A tyrosine on an exposed strand marks this site on a HipA N-terminal subdomain 1 domain-containing protein from Fibrobacter. Leucines lie beside it, with arginines and lysines around them. The binder is a helical minibinder of 68 residues. All structures and outcomes here are computed predictions, and real binding may differ.

Target sequence: MNSHKIRSACVFYNNILAGYLLQNSRSYTFLYDSNYVVSQNPSIALDMPKKKRLFRSSYLFPYFQGLLPEGANKAFYCERLGIKRTDKFAMLLNLASHETIGAVTIRERSH

Starting binder: SRAALERLIRELEQLKEELEKSDPLPPEIASALIDFAQNVDEDDEDDLFDVAYAFIRSKRAVLRRRRR

Here is the predicted structure of the unmutated complex.
């Protein structure tokens, strides 16, 4: 990945924009949306309290890692989608963009 | 420092204007960073500067490629 390249996505909680997930050279940033912070909607994860607003990590935050398939399912989806098994950001965009049971979806566009 | 934060906000505003013509998500992220910068705690300033300037560098590099 080019060291200047940042990939970004919108993170929605129950179809309400909660914040933004950014990736740069395999480090991750999550920034809560200001309207979400002042709302009554909950923090997206216990270890990501919305009062702090900005989070950085060298690894994908545990909450988002928990949304990804593992084992045989991971291999199946990565092969079908043409995604490297190490590219967790791409997996999130392709697999967590559905309106599914569960609070969170992840999209490249804010709508 | 307040002066450094004000410079950062101005750079993000300029970038936001340039990005609004091509992709709605990067301008929204610039807006979120500006809003956070208005009330950032001292404990979070270093993280804000690191993230915001990495974002600015990345998007300016994209815009430079388009000028040709």
């Amino acid at each position: 990945m080019n060291s200047h390249k940042i990939r970004s996505a919108c993170v929605f909680y129950n179809n309400i924009l909660a914040g933004y997930l950014l990736q740069n050279s395999r480090s991750y940033t999550f920034l809560y949306d200001s309207n979400y912070v002042v709302s009554q909607n909950p923090s997206i994860a216990l270890d990501m309290p919305k009062k702090k607003r900005l989070f950085r990590s060298s690894y994908l935050f545990p909450y988002f890692q928990g949304l990804l398939p593992e084992g045989a399912n991971k291999a199946f989806y990565c092969e079908r989608l043409g995604i490297k098994r190490t590219d967790k950001f791409a997996m999130l965009l392709n697999l967590a963009s559905h309106e599914t049971i569960g609070a969170v979806t992840i999209r490249e566009r804010s709508h | 420092s307040r002066a450094a934060l004000e410079r950062l906000i101005r750079e993000l505003e300029q970038l936001k204007e340039e990005l609004e013509k091509s992709d709605p998500l990067p301008p929204e992220i610039a807006s979120a960073l500006i809003d956070f910068a208005q009330n950032v705690d001292e404990d979070d300033e270093d993280d804000l500067f690191d993230v915001a300037y990495a974002f600015i560098r990345s998007k300016r590099a994209v815009l430079r490629r388009r000028r040709r």

Target residues are labelled as such, and all others belong to the binder. At the start, helix 2 lies across target Y20, L22 and L31, while helix 3 runs past target R56, T29 and I6.

Design 1 makes the changes D47E and K59R in helix 3, where D47 forms a salt bridge with target R56 and K59 grazes target I6. The variant is predicted to be a poorer binder than the starting design. E47 and R59 hydrogen bond to the backbones of target R56 and I6 respectively, but the salt bridge and some packing by L25 are gone, which may outweigh the new bonds.

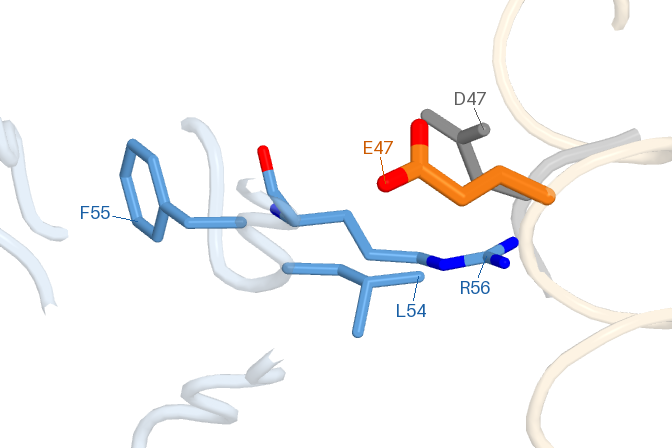
D47E beside target L54, F55 and R56, with the old side chain gray, the new one orange and target residues blue. Throughout, dashed lines are the polar contacts of just the one model drawn; the description keeps to bonds found in a majority of the models.

Design 2 combines P24M, at a loop position with no stable contact, and D50H, at another salt bridge to target R56. Judged against the starting design, its predicted hold is firmer, and it becomes the current lead. The M24 backbone hydrogen bonds to target R109, H50 rests against target R56, and P26, E28 and A54 gain packing as L25 loses some. A better seated loop may contribute, though either change could be responsible.

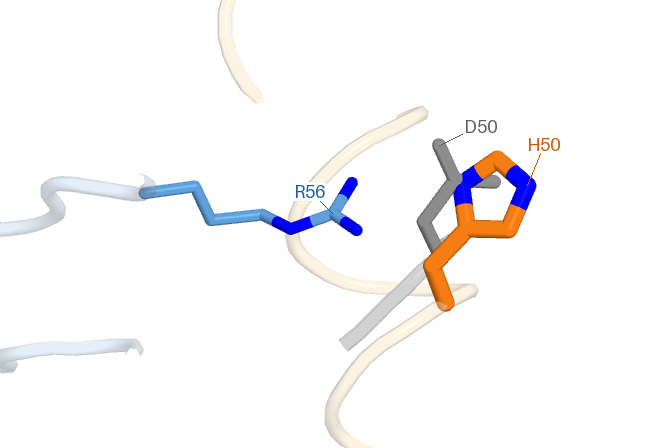
D50H beside target R56.

Design 3 introduces E28W and K59M. E28 in helix 2 hydrogen bonds to target S110, and K59 brushes target I6 and S8. The expected effect is reduced binding relative to the current lead. W28 lies against target C10, Y20 and R109, M59 has no lasting contact, and A54 and F55 lose packing. The added surface apparently does not repay these losses and the missing hydrogen bonds.

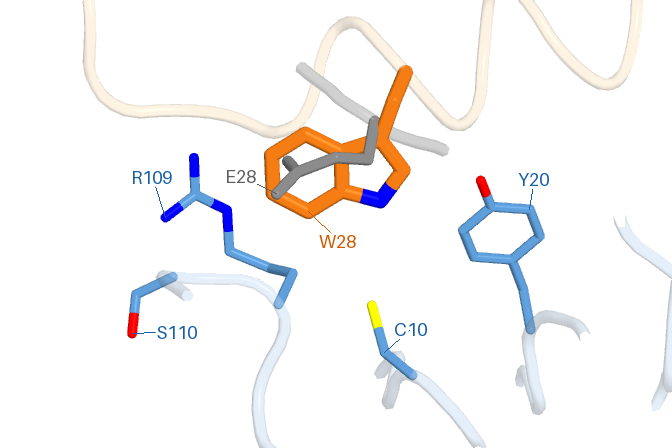
E28W with target C10, Y20, R109 and S110.

Design 4 carries E28M, A32L and R57Y. E28 bonds to target S110, A32 sits on target Y20, and R57 skims target H4. It models as a compromised binder. M28 meets target R109, L32 spreads over target Y20, L31, D33 and S34, and Y57 hydrogen bonds to target H4. However, P26, F36 and A54 each lose a contact, suggesting that the new side chains unsettle the fit elsewhere.

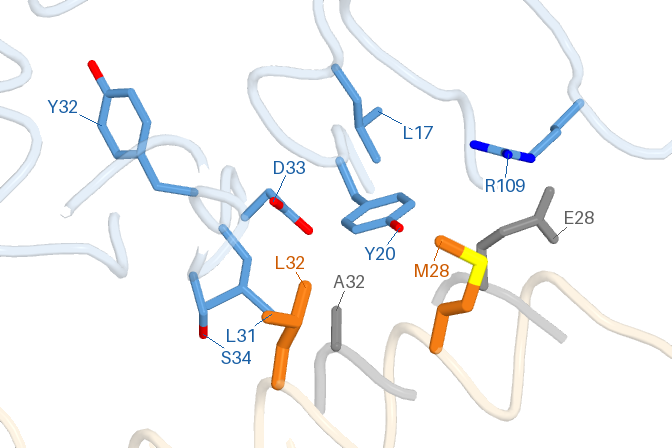
A32L and E28M with target Y20, L31, D33, S34 and R109.

Design 5 pairs I29F with L48F. I29 contacts target S8 and Y20, while L48 only just reaches target L54. Its computed hold is much looser than the current lead's. F29 touches target Y20, L22 and L31, F48 gains nothing, and F55 leaves target L22. A ring at position 29 may be too bulky for the middle of the interface.

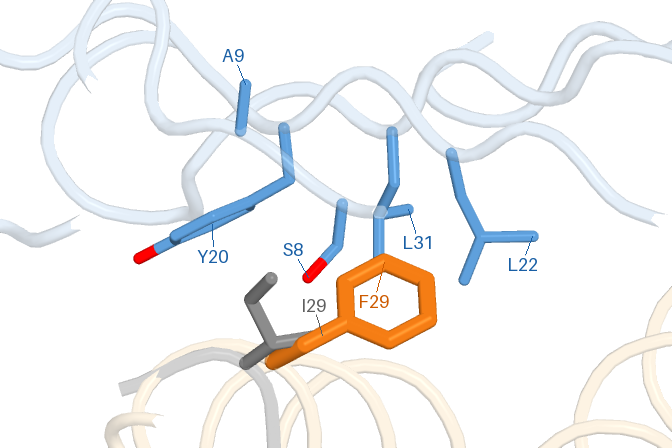
I29F with target S8, A9, Y20, L22 and L31.

Design 6 makes Q38K and D41E, both without stable target contacts, and H50D, where histidine leans on target R56. These changes do essentially nothing to predicted binding and are not kept. D50 recovers its salt bridge, while A54 loses target I6. Position 50 seems to accept either residue, hinting that P24M mattered more in design 2.

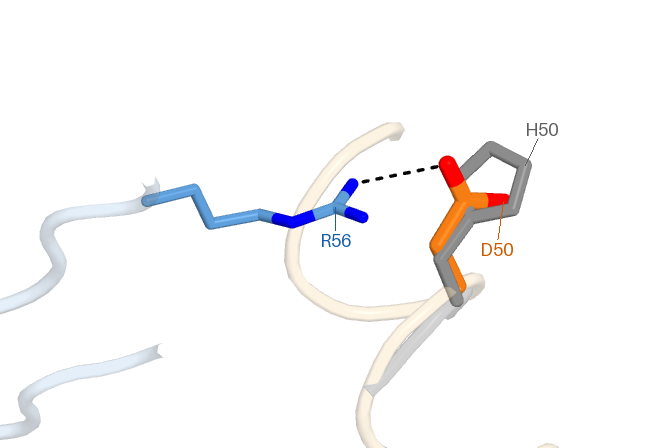
H50D beside target R56.

Design 7 combines M24L and V51A. The M24 backbone bonds to target R109, and V51 in helix 3 rests on target T29. The variant is predicted to be a weaker binder. L24 hardly reaches target R109, A51 still meets target T29, and H50 gains a hydrogen bond to target N24. The lost loop bond or alanine's smaller nonpolar surface could account for the decline.

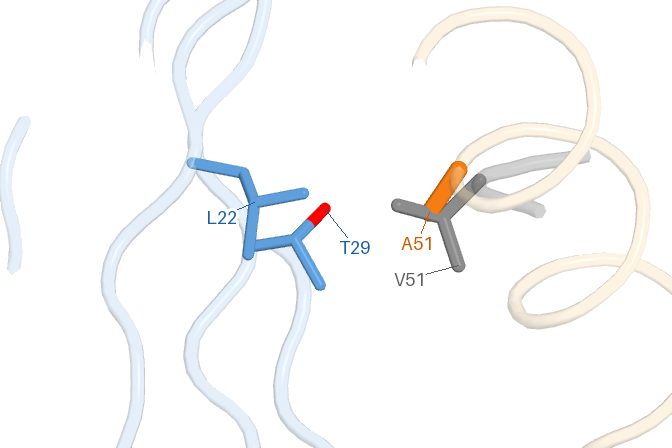
V51A with target L22 and T29.

Design 8 alters helix 2 with E28W, I29Y and F36V. E28 contacts target S110, I29 target S8 and Y20, and F36 target L31, R53 and L54. Against the current lead, the expected hold is far looser. The binder cannot be placed reliably, so no contacts explain this, although a ring at position 29 again accompanies a large drop.

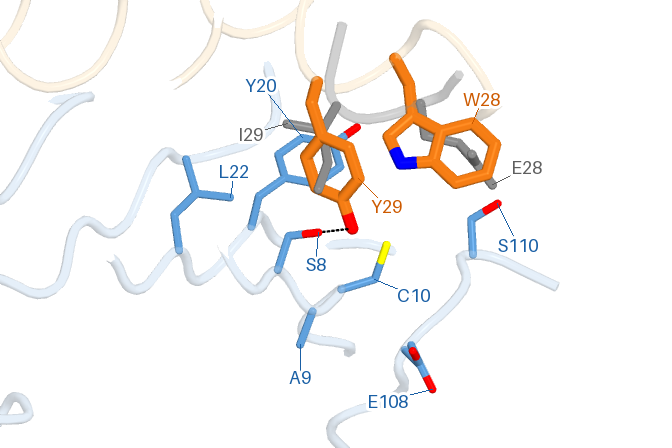
I29Y and E28W with target S8, C10, Y20, L22 and S110.

Design 9 brings together D47N, at the salt bridge to target R56, and L48F, at the fringe of target L54. The modelled effect is to reduce binding. Neutral N47 scarcely touches target R56, and F48 remains peripheral. Taken with design 1, this suggests that both the charge and the length of aspartate suit the arginine, though neither design isolates it.

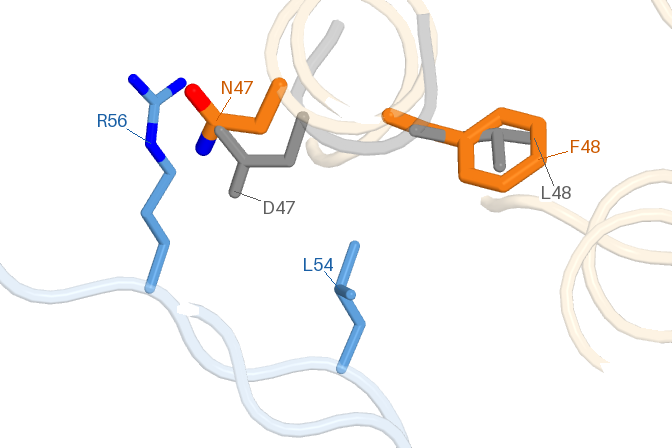
D47N and L48F with target L54 and R56.

Design 10 carries L25Y, E28T and S58I. L25 has no stable contact in the current lead, E28 bonds to target S110, and S58 nestles against target I6 and hydrogen bonds to its backbone. The prediction is a severely compromised binder. No dependable complex emerges, leaving the cause open, although isoleucine cannot supply a side-chain hydrogen bond.

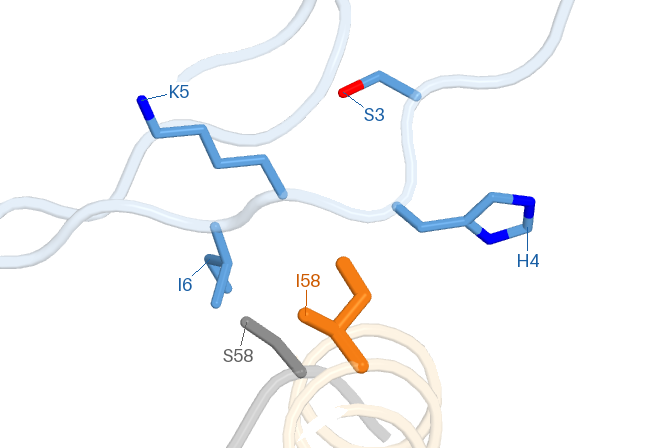
S58I with target S3, H4, K5 and I6.

Design 11 makes M24Q, A32D and D44W. M24 bonds to target R109, A32 sits on target Y20, and D44 pairs with target K52. The predicted hold is far looser, and the binder docks differently. D32 now forms salt bridges with target R26 and R56, W44 covers target Y20, L22 and R109, and Q24 has no steady partner. Plausibly, the hydrophobic patch rejects the charge and takes the tryptophan instead.

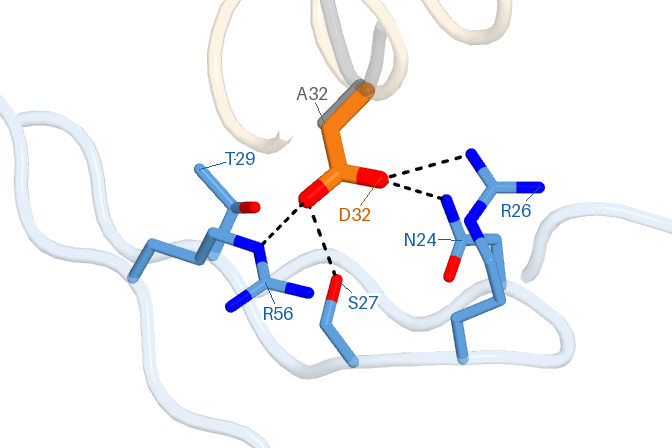
A32D, with the old binder laid onto the new pose, near target N24, R26, S27, T29 and R56.

Design 12 introduces A32V and A54V, where the alanines touch target Y20 and I6 respectively. The computed effect is a large reduction in binding. The valines keep those partners and add target L31 and N24, but P26, E28 and F55 lose packing. Branched side chains may prop the helices away from the target, and valine also favors helices less than alanine does.

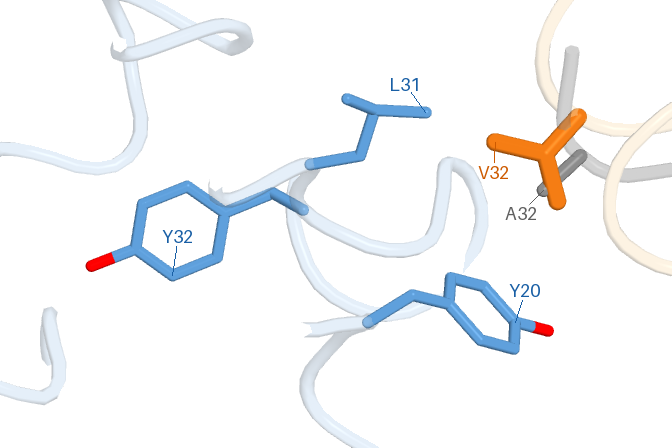
A32V with target Y20, L31 and Y32.

Design 13 combines E28F, A32M and V51E, at residues that contact target S110, Y20 and T29 respectively. It models as a much poorer binder, with no trustworthy placement. Crowding at position 32 or a partly buried charge at 51 is conceivable, but there are no contacts to check.

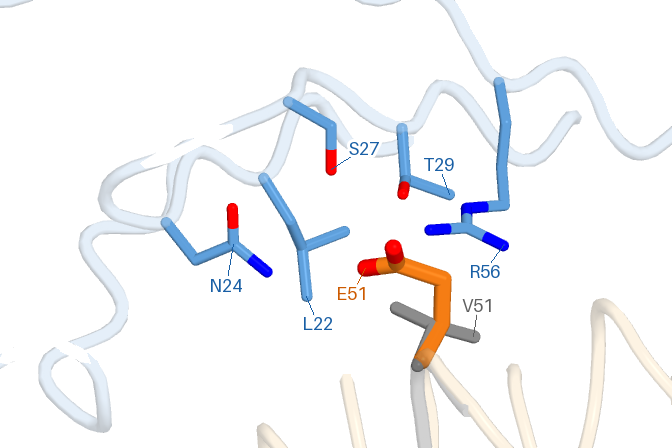
V51E, laid onto the earlier design's pose, near target L22, N24, S27, T29 and R56.

Design 14 carries D35N, F36D and R57L. D35 hydrogen bonds to target S34 and pairs with target R53, F36 covers target L31, R53 and L54, and R57 grazes target H4. Its expected hold is much looser than the current lead's. The docking is uncertain, so it is only an inference that removing a salt bridge and putting a charge beside leucines is costly.

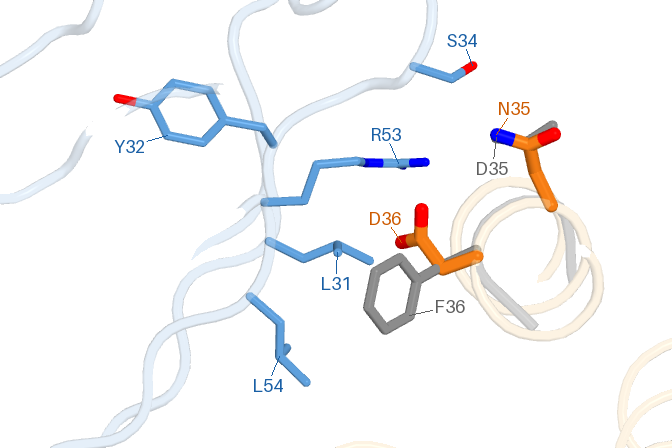
F36D and D35N, laid onto the earlier design's pose, near target L31, S34, R53 and L54.

Design 15 pairs E28F with F55Y. E28 bonds to target S110, and F55 in helix 3 lies against target I6 and L22. The changes lower predicted binding. F28 meets target Y20 and S110 without hydrogen bonding, Y55 nearly loses both partners, and P26 leaves target R109. The lost bonds or a hydroxyl in nonpolar surroundings may be responsible.

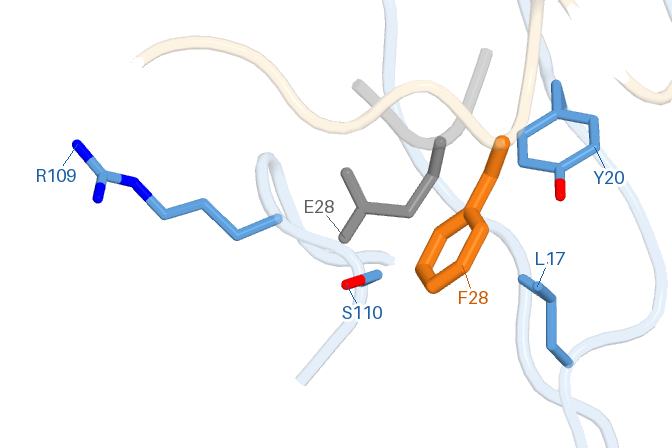
E28F with target L17, Y20, R109 and S110.

Design 16 makes M24P, Q38E and S58D. M24 bonds to target R109, Q38 has no stable partner, and S58 bonds to the backbone of target I6. The variant is expected to be a far weaker binder, and its position is unresolved. Restoring proline may undo the loop's gain in design 2, but the three changes cannot be separated.

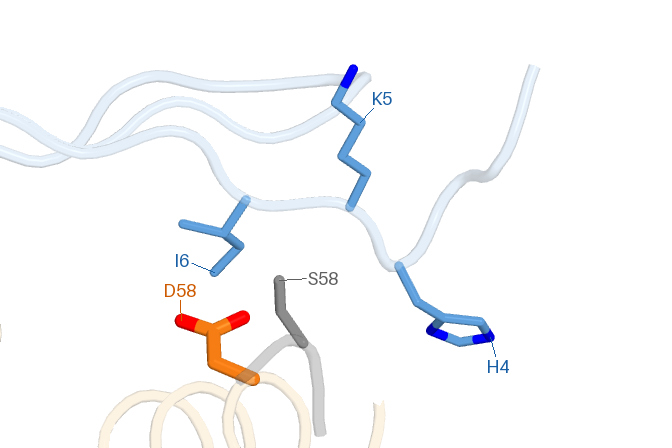
S58D, laid onto the earlier design's pose, near target H4, K5 and I6.

Design 17 introduces L33Y and F36N. L33 lightly touches target L31, and F36 spans target L31, R53 and L54. The modelled hold is looser than the current lead's. Both new residues contact target L31 and L54, and A32, D35 and N39 gain packing while E28, A54 and F55 lose some. Part of helix 2 may settle closer at the expense of helix 3.

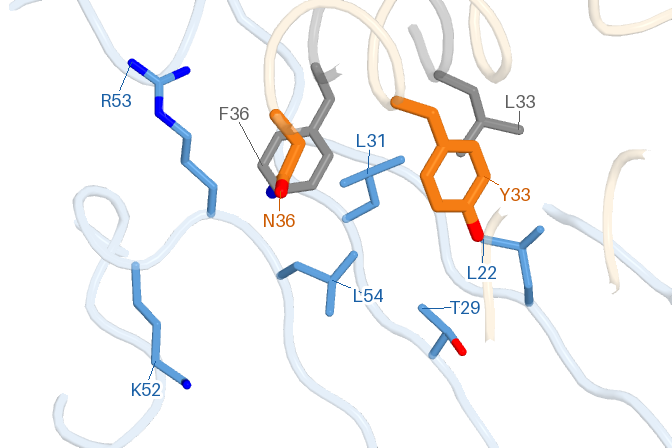
F36N and L33Y with target L22, T29, L31, R53 and L54.

Design 18 combines F36V, E42Y and S58D. F36 covers target L31, R53 and L54, E42 has no stable contact, and S58 bonds to target I6. The changes greatly improve predicted binding, making this the current lead. V36 keeps target R53 and L54, Y42 finds no partner, and D58 retains the backbone bond while adding target K5. A32, D35 and N39 gain packing, while P26 and E28 lose some and D44 loses its salt bridge. A smaller nonpolar residue at 36 may let helix 2 settle, and aspartate may suit the nearby lysine. No change can be credited alone, and F36V and S58D each appeared earlier in much weaker predictions.

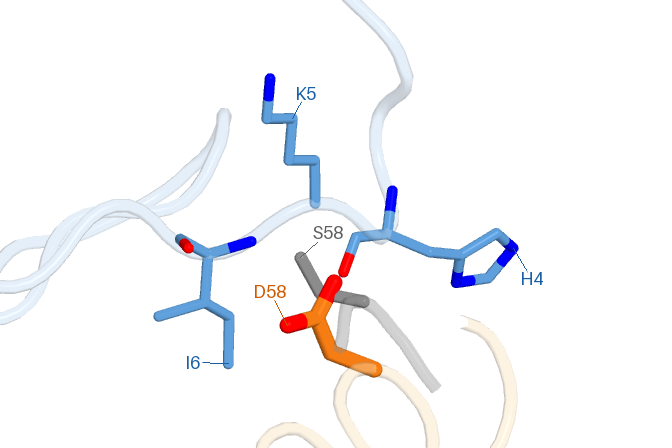
S58D with target H4, K5 and I6.

Design 18 is the best predicted binder overall, far ahead of the start, and carries P24M, F36V, E42Y, D50H and S58D.

Final binder: SRAALERLIRELEQLKEELEKSDMLPPEIASALIDVAQNVDYDDEDDLFHVAYAFIRDKRAVLRRRRR

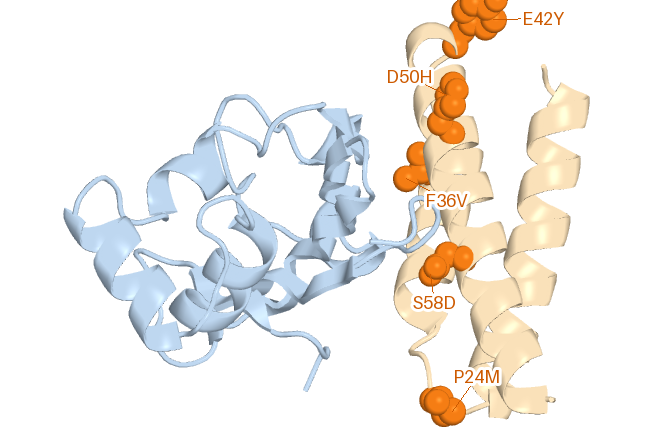
The final complex, with the target pale blue, the binder pale orange and side chains that differ from the start as orange spheres.

The predictions favor a compact nonpolar face over target Y20, L22, L31, T29 and L54, supplied by I29, A32, L33, V36, L48 and V51. Around it they favor aspartates near the target's basic residues: D35 at target R53, D47 at target R56, and D58 at target K5 and I6. Position 50 appears to take histidine or aspartate. E28 and M24 seem worth keeping, since every design replacing them fares worse, although M24 is not among the final model's main contacts.

Because changes come in groups, the cautions are tentative. The predictions disfavor anything larger than alanine at 32, aromatic rings at 28 or 29, polar or charged residues at 36 or 51, and replacing D47. Extra contacts from a bigger side chain often come with lost packing elsewhere.